Target, DUF3846 domain-containing protein: MSRTGYSATVTAPSIRALVINSDGSYEVREVDQAPQSFREIVGGMTETVTTDHCTLWCNADHKELGLPFNSMASFLWWKLQPEMEGVDALYGPVIVTGLADEAGDSDPVSEALVGFYENMNAIRSEWVIEDQDPEAGQTP
Binder at the start, a nanobody: QVQLVESGGALVQPGGSLRLSCAASGFTLGIISARWYRQAPGKEREWVAGMNYFTGRTSYEDSVKGRFTISRDDARNTVYLQMNSLKPEDTAVYYCNVDSLGDYWGQGTQVTVSS

Here is the predicted structure of the unmutated complex.
């Protein structure tokens, strides 16, 4: 009866992440830093692209799975790392987090980066909505 | 229209201090990073300090570490360079550089450190 120790849960905390889908939809959500959580979102084994500003998580097997080009995630990546434009691209769902901290856990995605992305997406969404407005063609 | 306006350059004695300002306006996407560069007469423009807006991290060229501090005031949309313990070697035109949708430069402000 000498067990007086306290056992703390050893899990990385949930973090705020930006999830960008290939169809142009996105969300800001809390994600557990467990590997299966990231795998469920990207649809398979993960791989990372690290920039000076953030980490982008994507599907390592996108070629084999035939995942579609993710234009908005690729535009974000190329803006943050211009040398990669025309060299590589992102496919399928993409998770954006902050950089790894000293403990190796990911920081949450920054509010500034989310704001930057939301502004970038709004410009693209405005253009697409103007071109593809079905109600403009259906109002007699 | 994007504008970057530097100010605060002056003539100062060795060991003195200055604070440079870079007022930013007209950015639709926000700022990714801000940097200070300087160019002495007859020399190439060189990087001095940088701030990553997404991580909050700052970085400095070795010769200014501990003497210069980059900072920002989001309410005024302004980037600063606090320069302490100034040396004659710091004499240069200082330029603000901002990365956003594009790469933008200010007009420069002259800093002269002389007895």
């Amino acid at each position: 009866m000498s067990r007086t120790g306290y056992s703390a849960t050893v899990t990385a905390p949930s973090i705020r992440a930006l999830v960008i889908n290939s169809d142009g939809s996105y969300e800001v959500r809390e994600v557990d830093q467990a590997p299966q959580s990231f795998r469920e979102i990207v649809g398979g084994m993960t791989e990372t692209v690290t920039t000076d500003h953030c980490t982008l998580w994507c599907n390592a097997d996108h070629k084999e799975l035939g995942l579609p080009f993710n234009s908005m995630a690729s535009f974000l990546w190329w803006k943050l790392q211009p040398e990669m434009e025309g060299v590589d691209a992102l496919y399928g769902p993409v998770i954006v987090t902050g950089l790894a901290d000293e403990a190796g856990d990911s920081d949450p995605v920054s509010e500034a980066l989310v704001g930057f992305y939301e502004n970038m997406n709004a410009i693209r969404s405005e253009w697409v909505i103007e071109d593809q407005d079905p109600e403009a063609g259906q109002t007699p | 229209q994007v504008q970057l306006v530097e100010s605060g350059g002056a003539l100062v004695q060795p060991g003195g201090s200055l604070r440079l300002s870079c007022a930013a306006s007209g950015f639709t996407l926000g700022i990714i990073s801000a940097r200070w560069y300087r160019q002495a007469p007859g020399k190439e423009r060189e990087w001095v300090a940088g701030m990553n807006y997404f991580t909050g991290r700052t970085s400095y060229e070795d010769s200014v570490k501990g003497r210069f501090t980059i900072s920002r005031d989001d309410a005024r949309n302004t980037v600063y360079l606090q320069m302490n313990s100034l040396k004659p070697e710091d004499t240069a035109v200082y330029y603000c550089n901002v990365d956003s949708l594009g790469d933008y430069w200010g007009q420069g402000t002259q800093v002269t450190v002389s007895s």

The nanobody is 115 residues long, and both chains are numbered sequentially from their first residue. The site on the target is built around a helix that presents A112, L113, F116, N119, M120 and I123. Beside it lie K79 and L80 from another helix, L99 from a strand, and the loop residues D52, H53 and S110. The surface is mostly greasy, with F116 near its middle and polar or charged groups at the edges.

All three binder loops that usually recognize antigen (CDR1, CDR2 and CDR3) take part. In CDR1, L29 and I32 lie against the helix, and the backbone of T28 hydrogen-bonds to N119. In CDR2, F54 is buried among H53, L80, A112, L113 and F116, with N52 and T55 nearby. In CDR3, D99 forms a salt bridge with K79, and the backbones of S100 and L101 hydrogen-bond to the same lysine.

Every structure and every outcome below is computed, and none has been tested in the laboratory. Each step starts from the baseline, the best design so far, and a mutation is kept only if the new design ranks above it.

## Step 1: F54L and L101P

F54, in CDR2, packs on the target's H53, L80, A112, L113 and F116, and its backbone hydrogen-bonds to S110. L101, in CDR3, contributes a backbone hydrogen bond to K79. F54L trims the aromatic ring to a smaller branched chain, and L101P puts a proline in CDR3.

The pair is predicted to strongly destabilize the complex, so the baseline stays as it was. The model no longer places the binder with confidence, so no new contacts can be read. A likely contributor is the loss of the broad phenylalanine ring from a greasy pocket, though the two mutations are not separated.

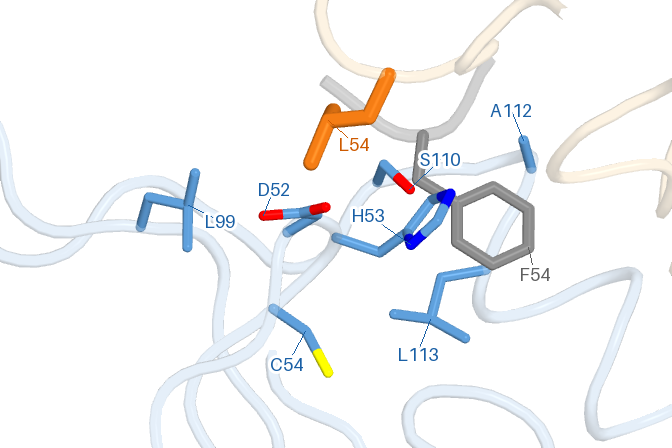
Close-up of F54L, with the old side chain in gray, the new one in orange and target residues including H53, A112 and L113 in blue. The close-ups each come from a single predicted structure, whose polar contacts are dashed; some don't hold up in repeat predictions, and the text doesn't count them.

## Step 2: L29H, S33R and F54R

L29, in CDR1, packs on F116, N119, M120 and I123, while S33 only grazes H53. F54 has the pocket contacts described above. The mutations put a histidine at 29 and arginines at 33 and 54.

This triple change ranks far lower than the baseline and is dropped. Its placement on the target is too uncertain to yield contacts. Arginine at 54 would bring a positive charge to a largely nonpolar pocket, which probably hurts, but the shares of the three mutations are unknown.

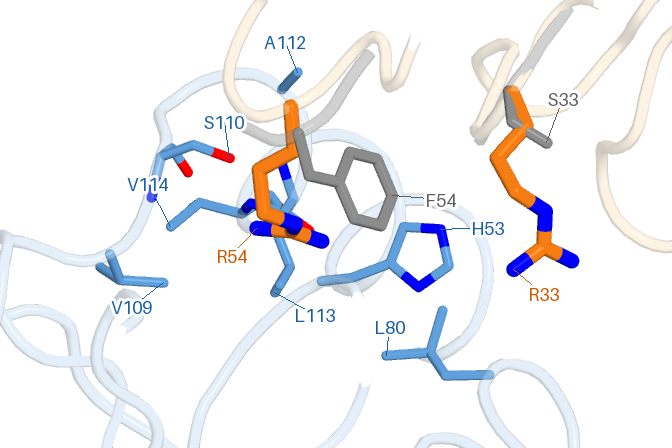
Close-up of F54R and S33R laid onto the earlier design's pose, with target residues including H53, L80, A112 and L113.

## Step 3: I32Q, N52L and L101K

I32, in CDR1, packs on H53, K79, L80 and F116. N52, in CDR2, uses its side chain to hydrogen-bond to the backbone of the target's D52 and also packs on H53. L101 still offers its backbone to K79. Here I32 becomes a polar glutamine, N52 a greasy leucine and L101 a positively charged lysine.

The combination is computed to be highly unfavorable, and the baseline is unchanged. Without a reliable pose, the new side chains have no contacts to report. One plausible reason is that glutamine's polar amide is a poor replacement for isoleucine against L80 and F116.

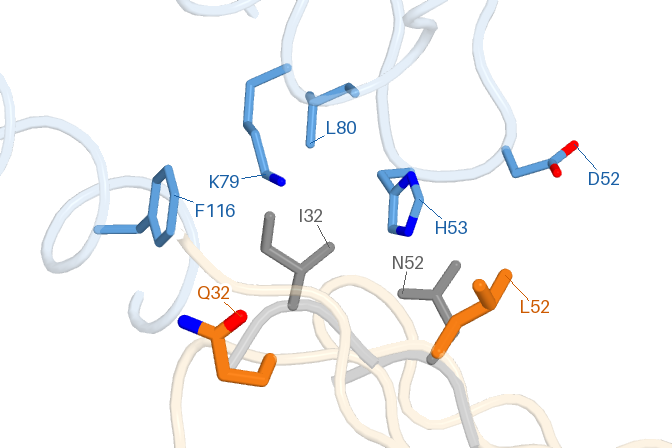
Close-up of N52L and I32Q laid onto the earlier design's pose, with the target's D52, H53, K79, L80 and F116.

## Step 4: T28S and T55S

T28, in CDR1, makes a backbone hydrogen bond to N119. T55, in CDR2, packs on H53 and L99. Both threonines become serine, which keeps the hydroxyl and loses a methyl group.

Small as the change looks, it is predicted to be severely damaging, and the baseline stands. The binding pose becomes uncertain. The missing methyl at 55 could weaken packing on L99, but the earlier contacts do not explain so large a drop.

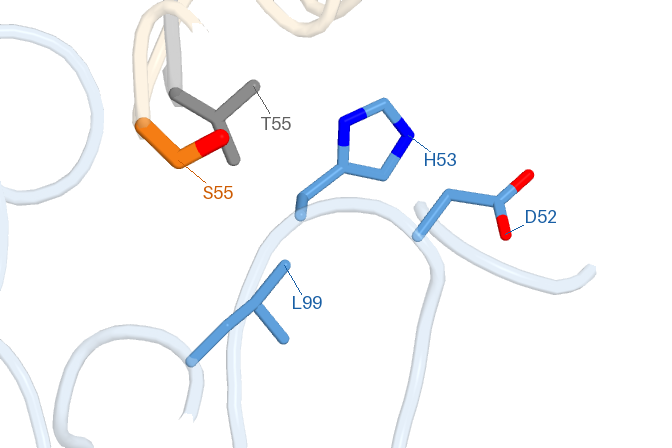
Close-up of T55S, with the target's D52, H53 and L99.

## Step 5: G30S and L101I

G30, in CDR1, comes close to F116 but makes little contact. L101, in CDR3, has its backbone hydrogen bond to K79. G30S adds a small hydroxyl-bearing side chain, and L101I exchanges one greasy side chain for another of the same size, branched nearer the backbone.

Together they are predicted to stabilize the complex, and the design with S30 and I101 becomes the baseline. S30 now packs on F116. I101 keeps the backbone bond to K79 and packs on F116, M120 and I123. In exchange, T28 loses its bond to N119 and L29 its contacts with F116 and N119. The added nonpolar contact from I101 is a reasonable explanation, though G30S may share the credit.

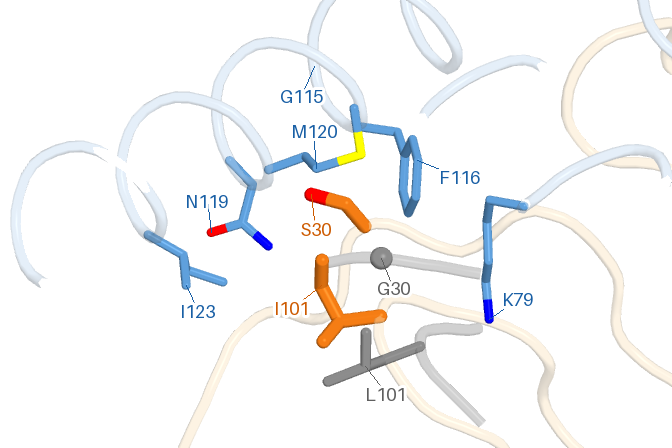
Close-up of L101I and G30S, with target residues including K79, F116, M120 and I123.

## Step 6: D99E and S100L

D99, in CDR3, forms the salt bridge with K79, and the neighboring S100 makes a backbone hydrogen bond to that lysine. D99E keeps the negative charge on a longer side chain. S100L replaces a small polar residue with a larger greasy one.

The new design ranks far below the baseline and is set aside. The model finds no dependable arrangement for it. Glutamate's extra length may not suit the spacing to K79, but S100L changed at the same time.

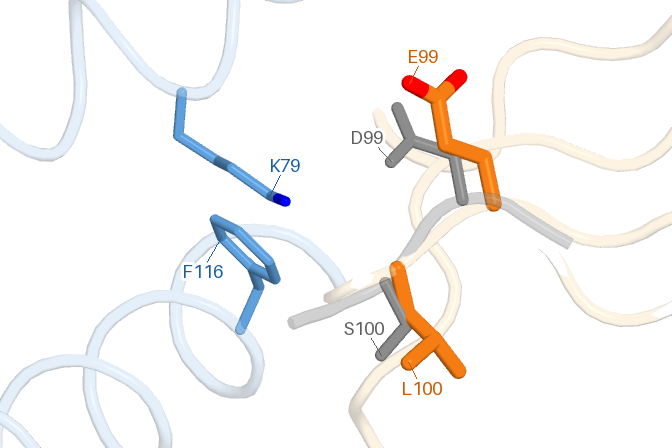
Close-up of S100L and D99E, with the target's K79 and F116.

## Step 7: S100L and I101F

S100 again supplies its backbone bond to K79. I101 has a matching backbone bond and packs on F116, M120 and I123. The mutations place leucine at 100 and phenylalanine at 101, making this stretch of CDR3 greasier and bulkier.

This is computed to be strongly unfavorable, so S100 and I101 remain. The contacts are lost to an uncertain pose, and they do not explain why two greasy replacements fare so badly beside F116.

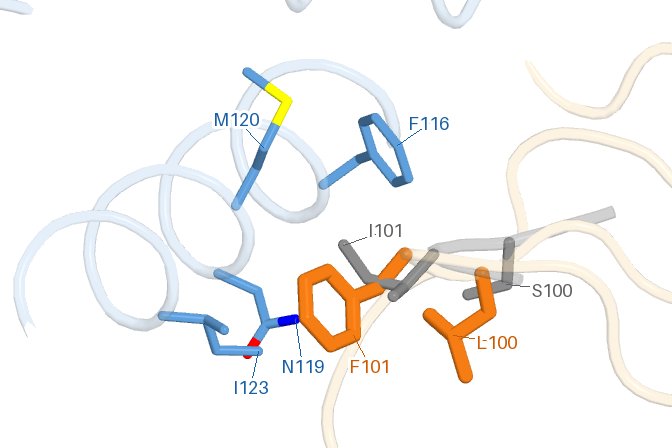
Close-up of I101F and S100L, with the target's F116, N119, M120 and I123.

## Step 8: S30T, I32L and F54L

In the baseline, S30 packs on F116, and I32 on H53, K79, L80 and F116. F54 touches H53, A112, L113 and F116, with its backbone bonded to S110. S30T adds a methyl group, I32L moves a branch point, and F54L removes the ring.

The trio is predicted to destabilize the complex by a large margin, and the baseline holds. No trustworthy contacts emerge. As before, leucine probably fills less of the space that the ring of F54 occupies, but three mutations are entangled here.

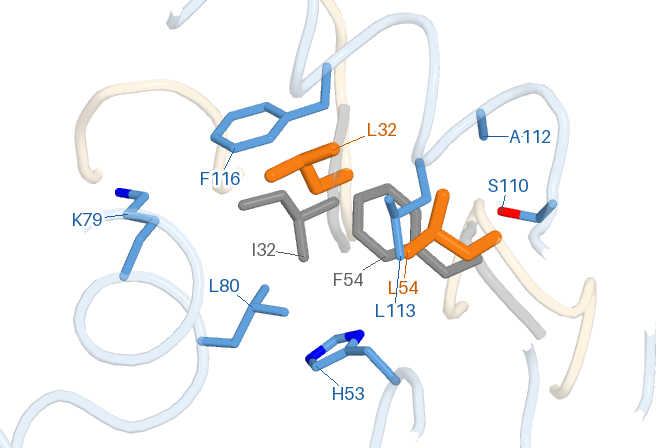
Close-up of F54L and I32L laid onto the earlier design's pose, with target residues including H53, L80, L113 and F116.

## Step 9: T55L and S100R

T55 packs on H53 and L99, and S100 bonds to K79 through its backbone. T55L trades the hydroxyl for a larger greasy side chain, and S100R introduces a long, positively charged one.

The pair is predicted to be highly damaging and is not carried forward. The modelled interface is no longer well defined. Arginine at 100 would put a positive charge near K79, also positive, and the repulsion may contribute.

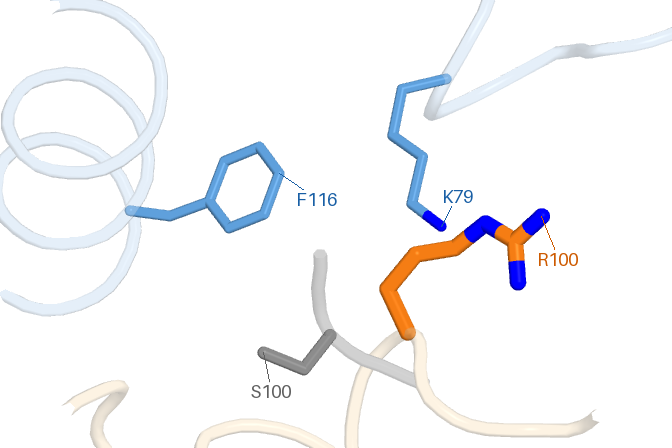
Close-up of S100R laid onto the earlier design's pose, with the target's K79 and F116.

## Step 10: S30I and Y53I

S30 packs on F116. Y53, in CDR2, makes only slight contact with A112. Both positions become isoleucine, which is bulkier than serine and lacks tyrosine's ring and hydroxyl.

The result ranks far lower, leaving the baseline alone. The pose cannot be trusted, so there are no new contacts to discuss. Isoleucine may be too bulky at 30, where serine already sits against the helix, though Y53I could equally be at fault.

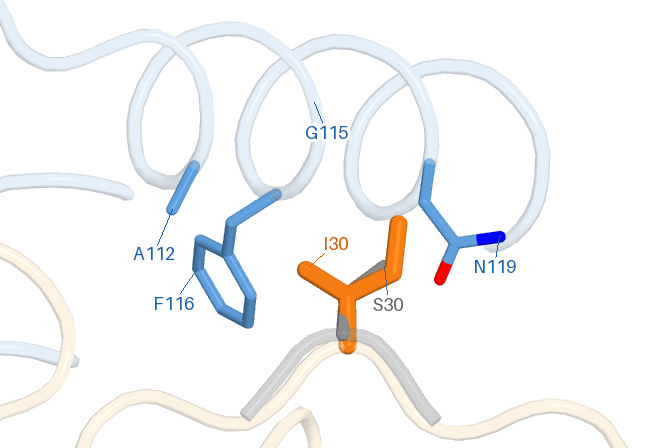
Close-up of S30I, with the target's A112, G115, F116 and N119.

## Step 11: Y53K and D99Q

Y53 has its slight contact with A112, and D99 its salt bridge with K79. Y53K swaps an aromatic side chain for a charged one. D99Q replaces the acid with a neutral amide.

Computed stability falls sharply, and both mutations are discarded. The binder has no well-determined position. Glutamine cannot form a salt bridge with K79, which may account for part of the loss.

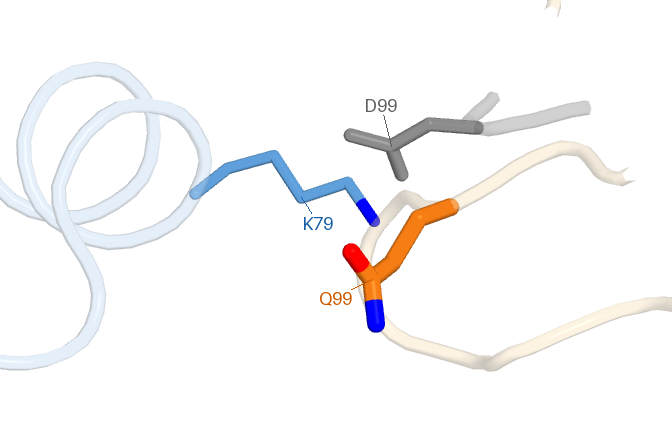
Close-up of D99Q laid onto the earlier design's pose, with the target's K79.

## Step 12: I32M, N52L and F54L

I32 and F54 hold their places in the greasy part of the site. The side chain of N52 hydrogen-bonds to H53 and to the backbone of the target's D52. The mutations install a flexible methionine at 32 and leucines at 52 and 54.

The change is predicted to be strongly destabilizing, so the baseline persists. Its contacts cannot be assigned. Loss of the ring at 54 is again a fair suspect, but this step does not isolate it.

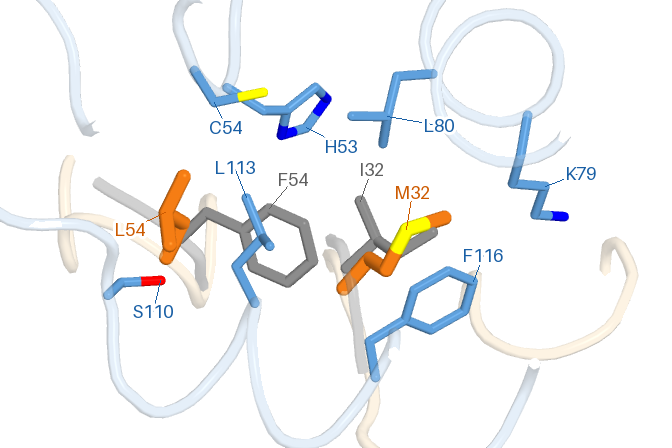
Close-up of F54L and I32M laid onto the earlier design's pose, with target residues including H53, L80, L113 and F116.

## Step 13: Y53W and S100L

Y53 still brushes A112, and S100 still gives its backbone bond to K79. Y53W enlarges the aromatic side chain, and S100L puts a greasy one in CDR3.

This version is computed to be far less favorable than the baseline and goes no further. The predicted pose is unreliable, and the earlier contacts, slight at 53 and backbone-only at 100, do not reveal the cause.

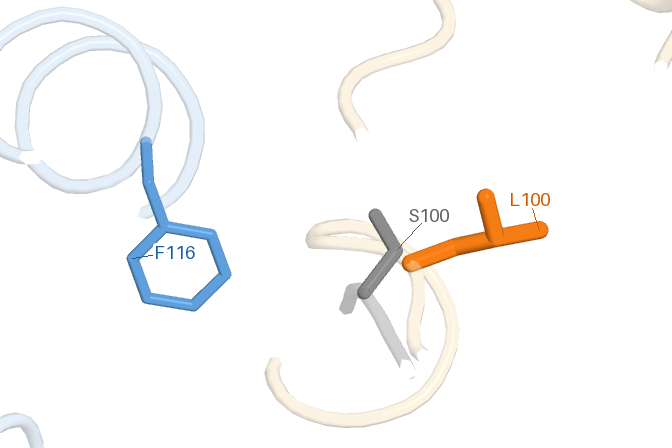
Close-up of S100L laid onto the earlier design's pose, with the target's F116.

## Step 14: L29S, S100W and I101Y

L29 no longer has a steady contact with the target. S100 has its backbone bond to K79, and I101 has the same plus packing on F116, M120 and I123. L29S makes that position small and polar, while S100W and I101Y place two aromatic residues side by side in CDR3.

The set is predicted to be advantageous, and all three mutations join the baseline. W100 keeps the backbone bond to K79 and packs on F116. Y101 packs on F116, N119 and M120, hydrogen-bonds to N119, and uses its side chain to bond to the backbone of F116 and M120. S29 packs on N119, T28 hydrogen-bonds to N119, and S30 shifts from F116 to A112. Tyrosine's mix of ring and hydroxyl probably suits a surface that is both greasy and polar, but the three contributions are not separated.

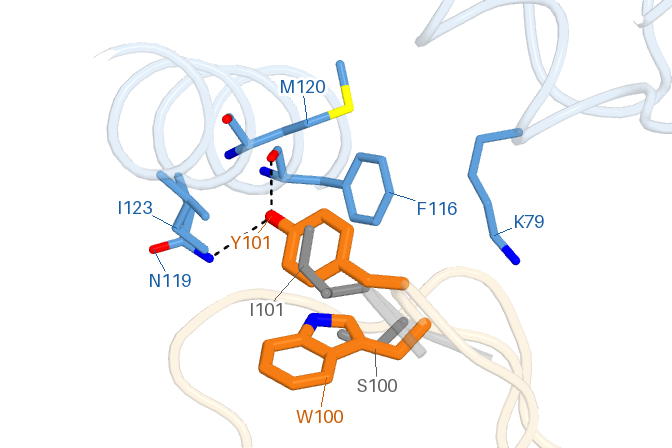
Close-up of I101Y and S100W, with the target's K79, F116, N119, M120 and I123.

## Step 15: I31F and N52L

I31, in CDR1, has no steady contact with the target. N52 hydrogen-bonds to H53 and to the backbone of the target's D52. I31F brings in an aromatic ring, and N52L gives up the polar amide for a greasy side chain.

The pair ranks higher than the baseline and is kept. L52 now packs on the target's D52 and H53, while F31 still makes no steady contact. Y101 gains a backbone bond to K79. The backbone bonds from F54 to S110 and from W100 to K79 disappear, as does the D99 salt bridge. Packing by L52 may help, but the contacts lost and gained do not fully explain the improvement.

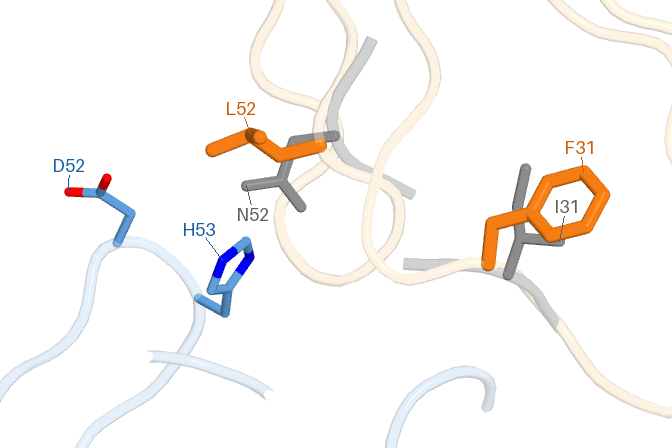
Close-up of N52L and I31F, with the target's D52 and H53.

## The final design

The last step gives the best design of the run, predicted with confidence and ranked far above the start. It carries L29S, G30S, I31F, N52L, S100W and L101Y.

Final binder: QVQLVESGGALVQPGGSLRLSCAASGFTSSFISARWYRQAPGKEREWVAGMLYFTGRTSYEDSVKGRFTISRDDARNTVYLQMNSLKPEDTAVYYCNVDWYGDYWGQGTQVTVSS

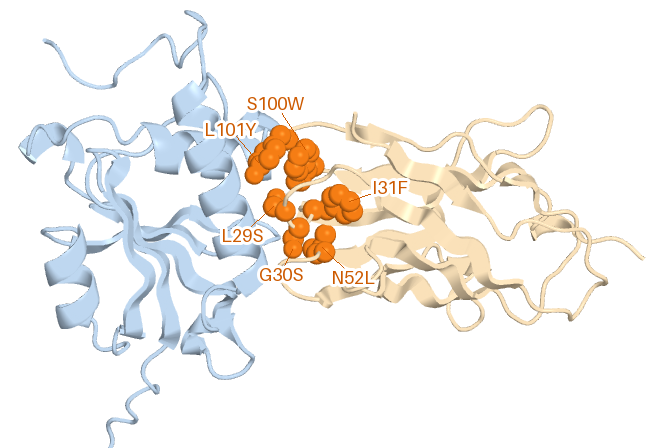
The whole final complex, with the target in pale blue, the binder in pale orange and the side chains that differ from the start as orange spheres.

## What this target wants

The predictions favor a greasy core with polar contacts around it. F54 and I32 hold that core against H53, L80 and F116. Leucine and arginine at 54, and glutamine, leucine and methionine at 32, all appear only in designs that rank far lower. Each came with other mutations, so the case for keeping phenylalanine and isoleucine is consistent but not proven.

In CDR3, position 101 seems to want a side chain that can cover F116 and M120. Isoleucine appears in one improvement, and tyrosine, which adds hydrogen bonds, in another. Proline, lysine and phenylalanine do not fare well in the combinations tried. At 100, tryptophan is favored alongside Y101, whereas leucine and arginine accompany large losses.

Around the edge, small residues at 29 and 30 fit the best design, with serine at both. T28 and T55 are best left alone, as is Y53 despite its slight contact. Leucine at 52 depends on its surroundings: it appears in two poor combinations and in the final improvement. D99 is also worth keeping, since glutamate and glutamine both come with large losses, but its salt bridge is absent from the final interface and its role remains uncertain.